Shaping a minibinder for a heme-binding protein from Entomomonas moraniae

How do we cover a surface where oily side chains lie among charged ones? That is the problem posed by this site on the heme-binding protein of Entomomonas moraniae. A binder has to shield the nonpolar patches from water while leaving each charge either solvated or paired. Ours is a helical minibinder of 94 residues. The structures and the effects of each mutation all come from computation, not measurement.

The target sequence: MTTDNTGFTRNITSITLACAQKLAQQAEIKARQINVPVTVAVMDASCNLVLHQRMEDALQTSIHVALNKAYSAVSFKVPTYQLAELVQPGAELYGIQHNDPRLVVFGGGFPIWLDGKLVGGLGVAGGTVAQDMQVARFALKQVLSIEI

The starting binder: SAEALARIFRGLPDNAYDDLDPEVAKKLNAVRRKYANSPPSEFVKQKAKVVAQFAKDNGIDKDDEDKIFELEIFFATSKTVEEFLAKAKAYAAQ

Computed backbone of the complex, before any changes:
Amino acid sequence: MTTDNTGFTRNITSITLACAQKLAQQAEIKARQINVPVTVAVMDASCNLVLHQRMEDALQTSIHVALNKAYSAVSFKVPTYQLAELVQPGAELYGIQHNDPRLVVFGGGFPIWLDGKLVGGLGVAGGTVAQDMQVARFALKQVLSIEI
Amino acid sequence: SAEALARIFRGLPDNAYDDLDPEVAKKLNAVRRKYANSPPSEFVKQKAKVVAQFAKDNGIDKDDEDKIFELEIFFATSKTVEEFLAKAKAYAAQ
Repeated sequence: MTTDNTGFTRNITSITLACAQKLAQQAEIKARQINVPVTVAVMDASCNLVLHQRMEDALQTSIHVALNKAYSAVSFKVPTYQLAELVQPGAELYGIQHNDPRLVVFGGGFPIWLDGKLVGGLGVAGGTVAQDMQVARFALKQVLSIEI
Repeated sequence: SAEALARIFRGLPDNAYDDLDPEVAKKLNAVRRKYANSPPSEFVKQKAKVVAQFAKDNGIDKDDEDKIFELEIFFATSKTVEEFLAKAKAYAAQ
């Protein structure tokens, strides 16, 4: 009988710093184009911080909100704006922030899917939800050809 | 869109939320099971028609991809046509 270590490890495909830097660069370009300073966060597939970038004059609250958006996108595996209805009183996700206060369910957080694998999450904060999503949409399209 | 969300939930492995706080995972798995196979609501089915009609009525070029995207986001973050219209009209009036 042979020793079998099958199932003791797993492989996780995660976003690189190089990709995160390109995403942040494109997010900054769009943010400057629309004159909305933002904070950008990229987390890997295990919710570890890869990049956190704040433009000058981005709202101080955007620092932590961008982190929380990226964290939530990886955790939920769906864009954060798509869960907004589910946090209403009486809905299935109501009070979920009590369990984990980093979770947010408003727009600006996007899971990053490549070849069917969740490789990370992008968070953008600093403008309105629509502006944050516009910045994120541009970055994902330019760097990864991802349409949202 | 609700269809896009349902497709994402259907594509996730059974253990997708196992690394989260147990109560968060429980709630997300319940939501996943409920919404993975739900038909789109009547409101969601109206998206293309409602956005296109609003753009036409307000002189927004249907080929202006940035403005159309903004309208689609207003739709996706609204529960009713009335809520969408309030957001979209405020945007169009700026």

Each design is built on the best so far, the current lead. Residues belong to the binder unless labelled as the target's.

1. We begin with E70M+A76D, both in helix 4, where E70 rests against target A130 and A76 against target Y81. The variant is predicted to bind more strongly than the start and becomes the current lead. M70 reaches target A130, M133 and Q134, while D76 only grazes target Y81 and E85. Elsewhere, E65 gains a salt bridge to target R137, and Y91 a hydrogen bond to target Q134. Methionine plausibly suits this partly nonpolar patch better than a carboxylate, though neither mutation is tested alone.

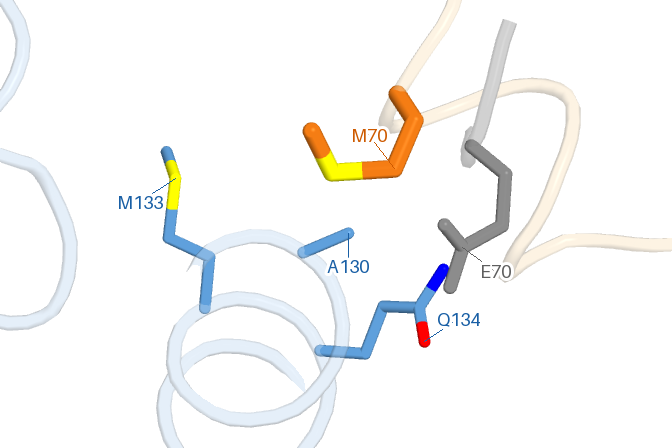
E70M beside target A130, M133 and Q134, with the old side chain gray, the new one orange and target residues blue. The close-ups each come from a single predicted structure, whose polar contacts are dashed; a bond that most other predictions lack is treated as absent in the text.

2. K27R replaces a helix 2 lysine that just brushes target L93 and Y94. The variant is modelled as neither a stronger nor a weaker binder, so the lead stays. Arginine hydrogen-bonds to the backbone of target E92, L93 and Y94 and lies against target L93 and I96. Extra contacts need not bring a net gain.

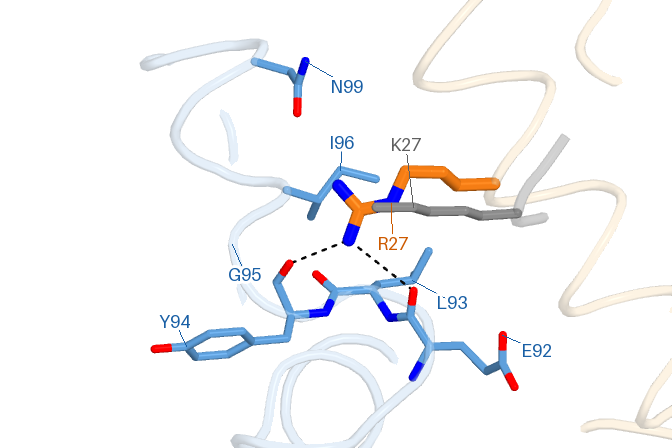
K27R beside target E92 through I96 and N99.

3. A16N+I73G changes a loop alanine touching target K77 and a helix 4 isoleucine touching target Y81 and M133. The predicted hold loosens greatly, and we discard the pair. The binder can no longer be placed reliably. Glycine removes a nonpolar side chain and tends to destabilize helices, which may be the cause, but the asparagine could contribute.

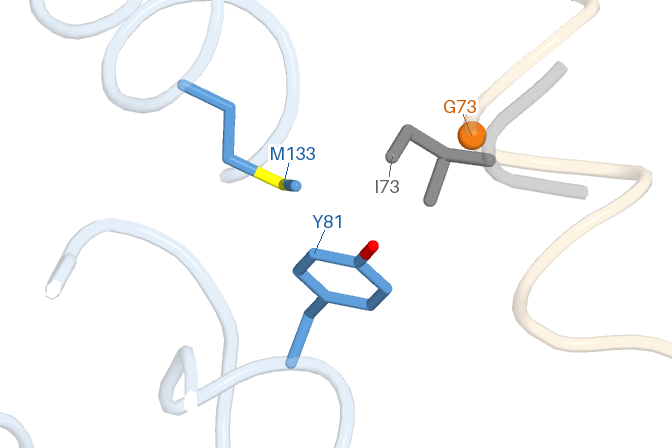
I73G with target Y81 and M133, the variant overlaid on the earlier design's pose.

4. V50I+I73V alters that same isoleucine, plus a helix 3 valine with no consistent target contact. The modelled complex is more stable, and both mutations carry forward. V73 still meets target Y81 and M133, and I50 stays off the interface. A smaller nonpolar residue evidently suffices at 73, but the contacts do not explain the gain.

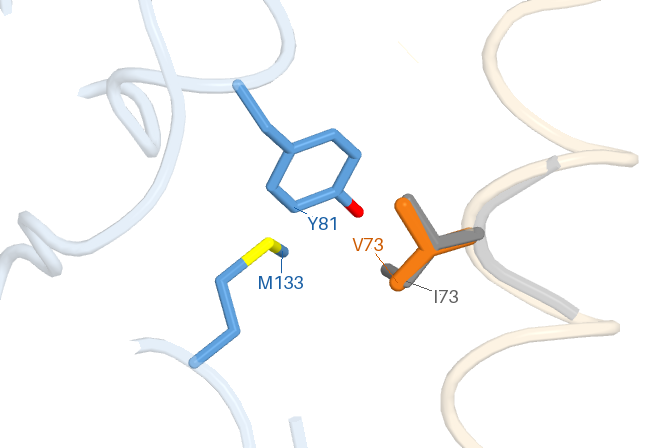
I73V beside target Y81 and M133.

5. Now consider L12N+D66E. Loop residue L12 leans on target K77 and W113. In helix 4, D66 forms a salt bridge with target K30 and meets target Q134 through packing and a backbone hydrogen bond. The expected hold is far looser, so the lead stands. No trustworthy arrangement emerges to inspect. Asparagine may be too polar for the target tryptophan, or the longer glutamate may misplace its charge.

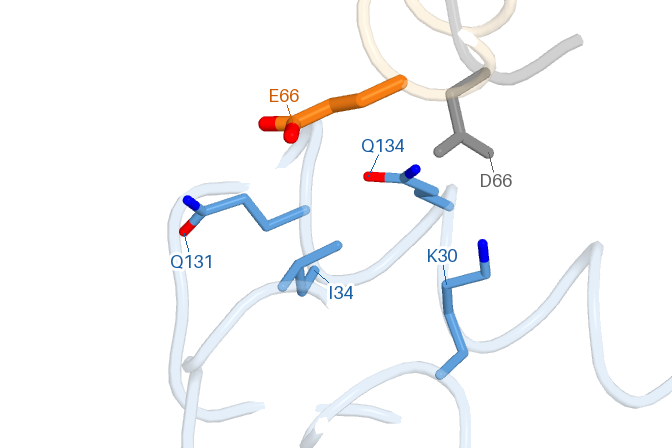
D66E with target K30, I34, Q131 and Q134.

6. K34M+D76H replaces a helix 2 lysine lying against target E92 and an aspartate skimming target Y81. For predicted binding, the pair is strongly detrimental and is dropped. H76 contacts target Y81 and Q82, but M34 only grazes target L86, and A16 loses its backbone hydrogen bond to target K77. Removing a positive charge beside the target glutamate may be part of the cost.

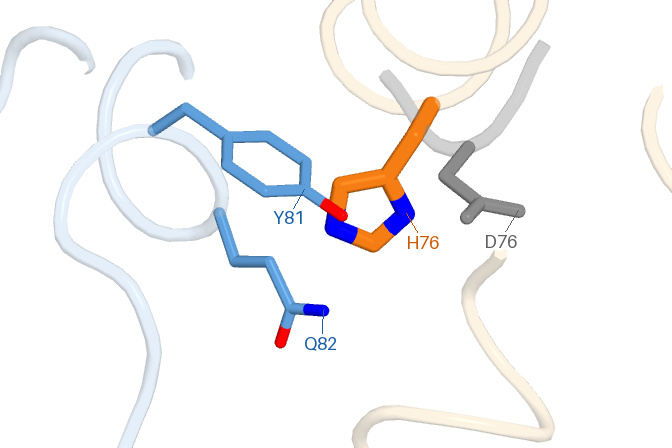
D76H beside target Y81 and Q82.

7. L20M changes a loop leucine resting on target S75 and F76. The variant is predicted to bind about as strongly as the current lead, which we keep. Methionine scarcely reaches target S75, while V24 loses target F76 and K27 its hydrogen bond to target N99. These particular contacts seem dispensable.

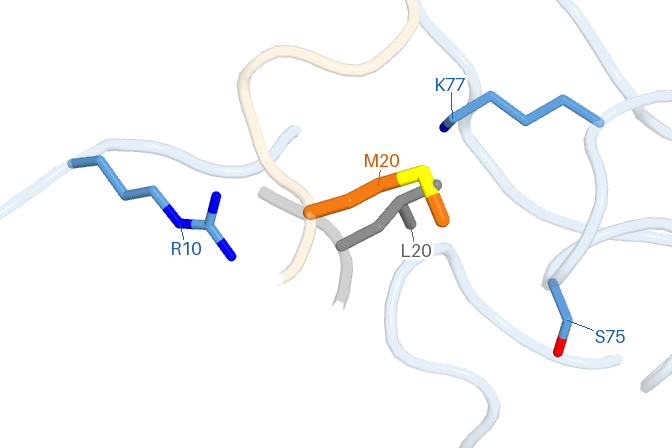
L20M with target R10, S75 and K77, the old binder overlaid on the new pose.

8. In E3D+K27R, the helix 1 glutamate has no regular partner on the target, while the lysine now touches target I96 and hydrogen-bonds to target N99. The variant is computed to be the stronger binder and takes the lead. D3 remains unengaged. R27 hydrogen-bonds to the backbone of target E92 and Y94 and lies along target L93 and I96. Arginine suits exposed backbone carbonyls, yet alone it made no difference in design 2, so the gain may involve E3D or the changed background.

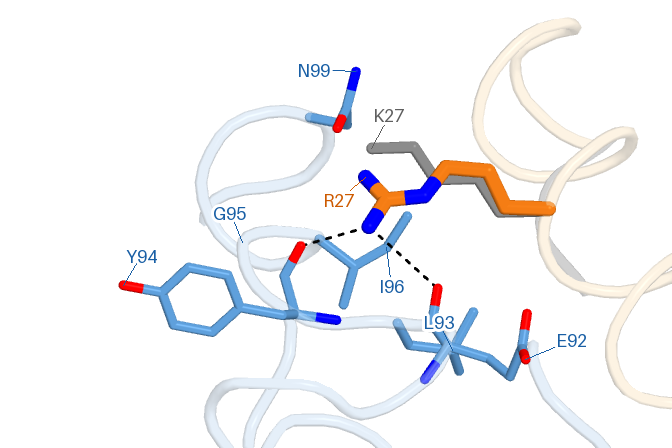
K27R with target E92 through I96 and N99.

9. V31Y+D66G changes a helix 2 valine nestled among target L86, E92 and L93, and the aspartate that engages target K30 and Q134. The modelled hold loosens sharply, and neither mutation is kept. The binder shifts, with Y31 against target A91 and E92 and G66 hardly reaching target R137. Crowding by tyrosine and loss of the salt bridge are both plausible causes.

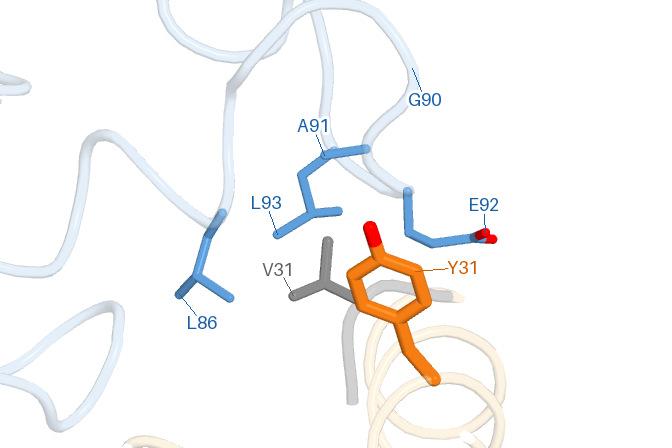
V31Y with target L86 and G90 through L93.

10. R27W+L28W alters neighbors in helix 2. R27 holds the backbone of target E92 and Y94, and L28 sits against target F76 and L93. The predicted complex is much less stable, so the lead remains. The binder moves, and neither tryptophan keeps a target contact. Together, the two rings are probably too bulky here.

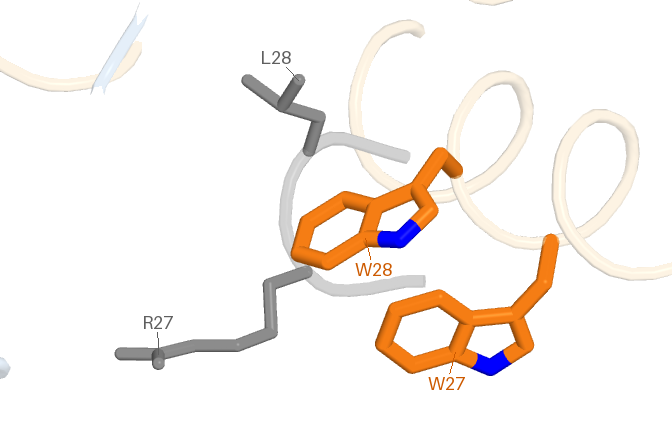
R27W+L28W, the old binder overlaid on the new pose, with no target residue near enough to draw.

11. V44D puts a charge in helix 3, replacing a valine with no lasting target contact. The computed hold is tighter, giving us a new lead. The aspartate does not engage the target either, so the contacts leave this result unexplained.

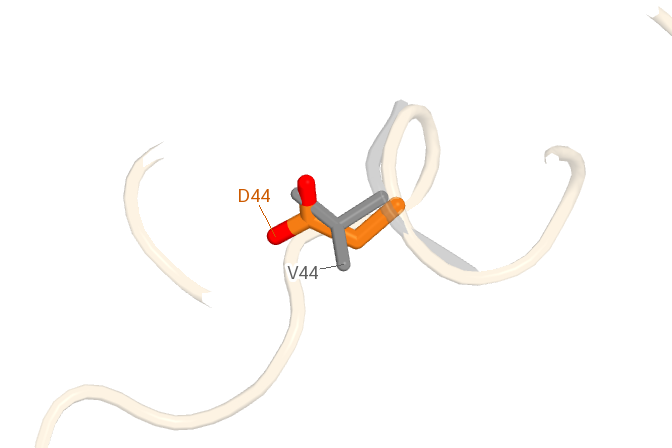
V44D, with no target residue close enough to show.

12. D19H+L20F changes a loop aspartate, currently without a steady target partner, and the leucine on target S75 and F76. The pair is roughly neutral for predicted binding and is not adopted. H19 brushes target S75 and K77, and F20 keeps the leucine's partners, though V24 and R27 lose some packing. This stretch of loop again looks tolerant.

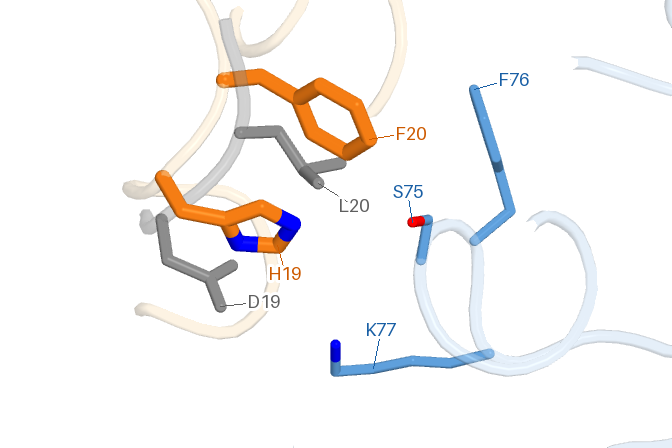
D19H+L20F beside target S75, F76 and K77.

13. Y35P+K67E replaces a helix 2 tyrosine lying on target L86 and a helix 4 lysine grazing target Q134. The variant is expected to bind far less strongly than the current lead and is set aside. P35 loses contact with the target, while E67 still grazes target Q134. Proline both removes the ring and disrupts helical hydrogen bonding, making it the likelier cause, though the charge reversal may matter.

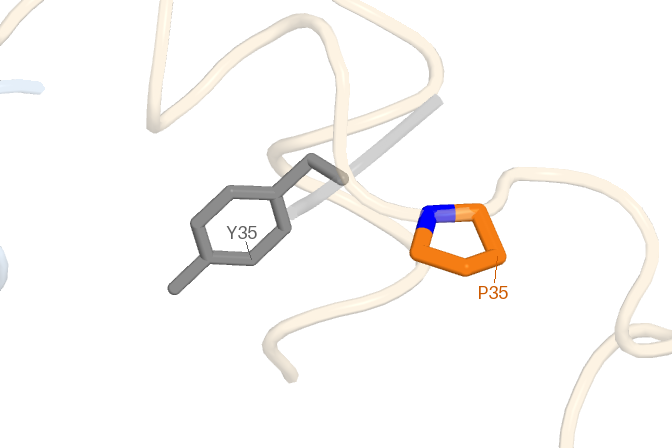
Y35P, the old binder overlaid on the new pose, with no target residue in drawing range.

14. S38A removes a hydroxyl from a loop residue that does not engage the target. The variant is predicted to be about as strong a binder, and the lead is unchanged. Alanine finds no target partner either, consistent with a position outside the interface.

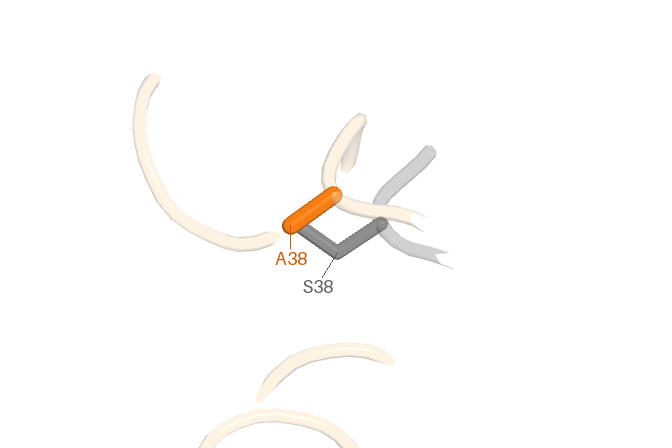
S38A, with no target residue near enough to draw.

15. K79R exchanges a loop lysine that touched target E85 at the start but has no stable contact now. The modelled hold is essentially unchanged, so we keep the lysine. Arginine is likewise unengaged, and a salt bridge appearing between D19 and target R10 brings no evident benefit.

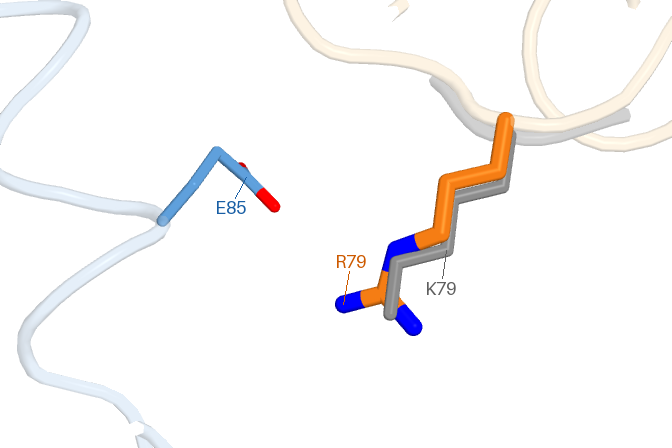
K79R with target E85.

16. V31L+K79E enlarges the valine among target L86, E92 and L93 and reverses the charge of that free lysine. The computed complex is far less stable, and we drop both. L31 retains only target E92, E79 has no target partner, and L5 and L12 lose contacts elsewhere. Leucine may fit poorly, or the new glutamate may repel target E85.

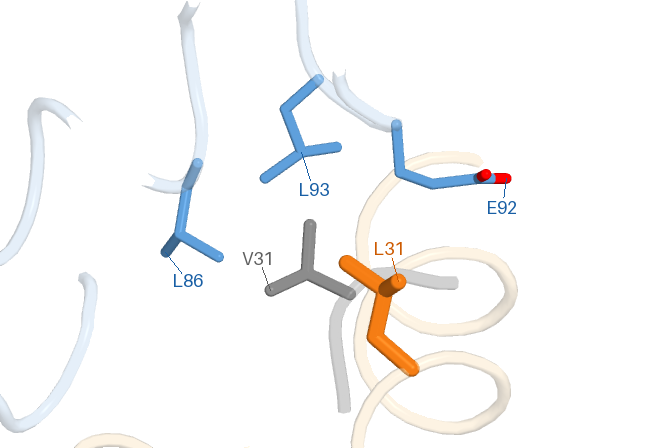
V31L with target L86, E92 and L93.

17. A2S+V31A changes an unengaged alanine near the N-terminus and shrinks the valine that meets target L86, E92 and L93. The predicted hold is tighter, and this becomes the current lead. S2 skims target E85, and A31 touches only target E92. Meanwhile Y35 gains a hydrogen bond to target E85, I8 reaches target P79, and D19 pairs with target R10. A smaller residue at 31 may let its neighbors settle, although A2S could share the credit.

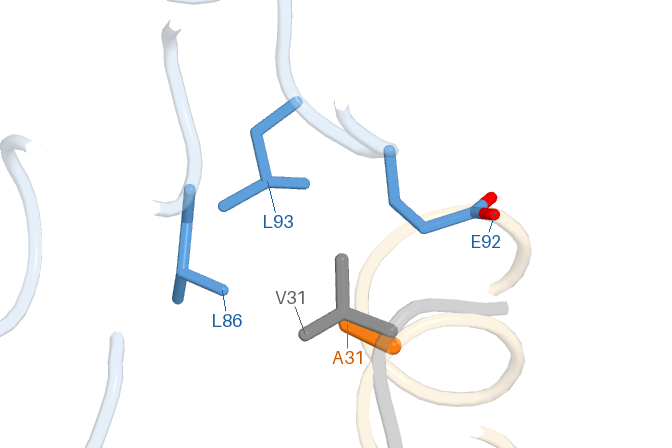
V31A with target L86, E92 and L93.

Design 17 is the best overall, with a confidently modelled interface and far stronger predicted binding than the start. It carries A2S+E3D+K27R+V31A+V44D+V50I+E70M+I73V+A76D.

Its sequence: SSDALARIFRGLPDNAYDDLDPEVAKRLNAARRKYANSPPSEFDKQKAKIVAQFAKDNGIDKDDEDKIFMLEVFFDTSKTVEEFLAKAKAYAAQ

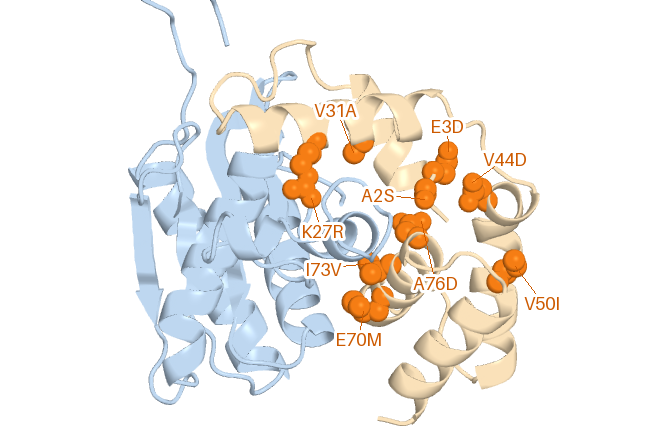
The whole final complex, target pale blue and binder pale orange, with side chains that differ from the start as orange spheres.

So what does this target want? The predictions favor nonpolar side chains of moderate size, bordered by polar partners. In helix 4, that means F69, M70 and V73 around target M133, with the acids E65 facing target R137 and K141 and D66 facing target K30. In helix 2, they favor L28 against target F76 and L93, a small residue at 31, and Y35 against target E85 and L86, with R27 donating a hydrogen bond to the target backbone. Nearer the N-terminus, L5 and I8 cover target V78, L12 meets target W113, and A16 and Y17 hydrogen-bond to target K77 and F76, respectively. Positions 19, 20 and 38 appear forgiving.

The predictions disfavor designs with extra bulk at 31, tryptophans at 27 and 28, glycine or proline in the contacting helices, or replacements for L12, K34 or D66. Each of those warnings comes from paired mutations, so the blame on any single residue remains an inference.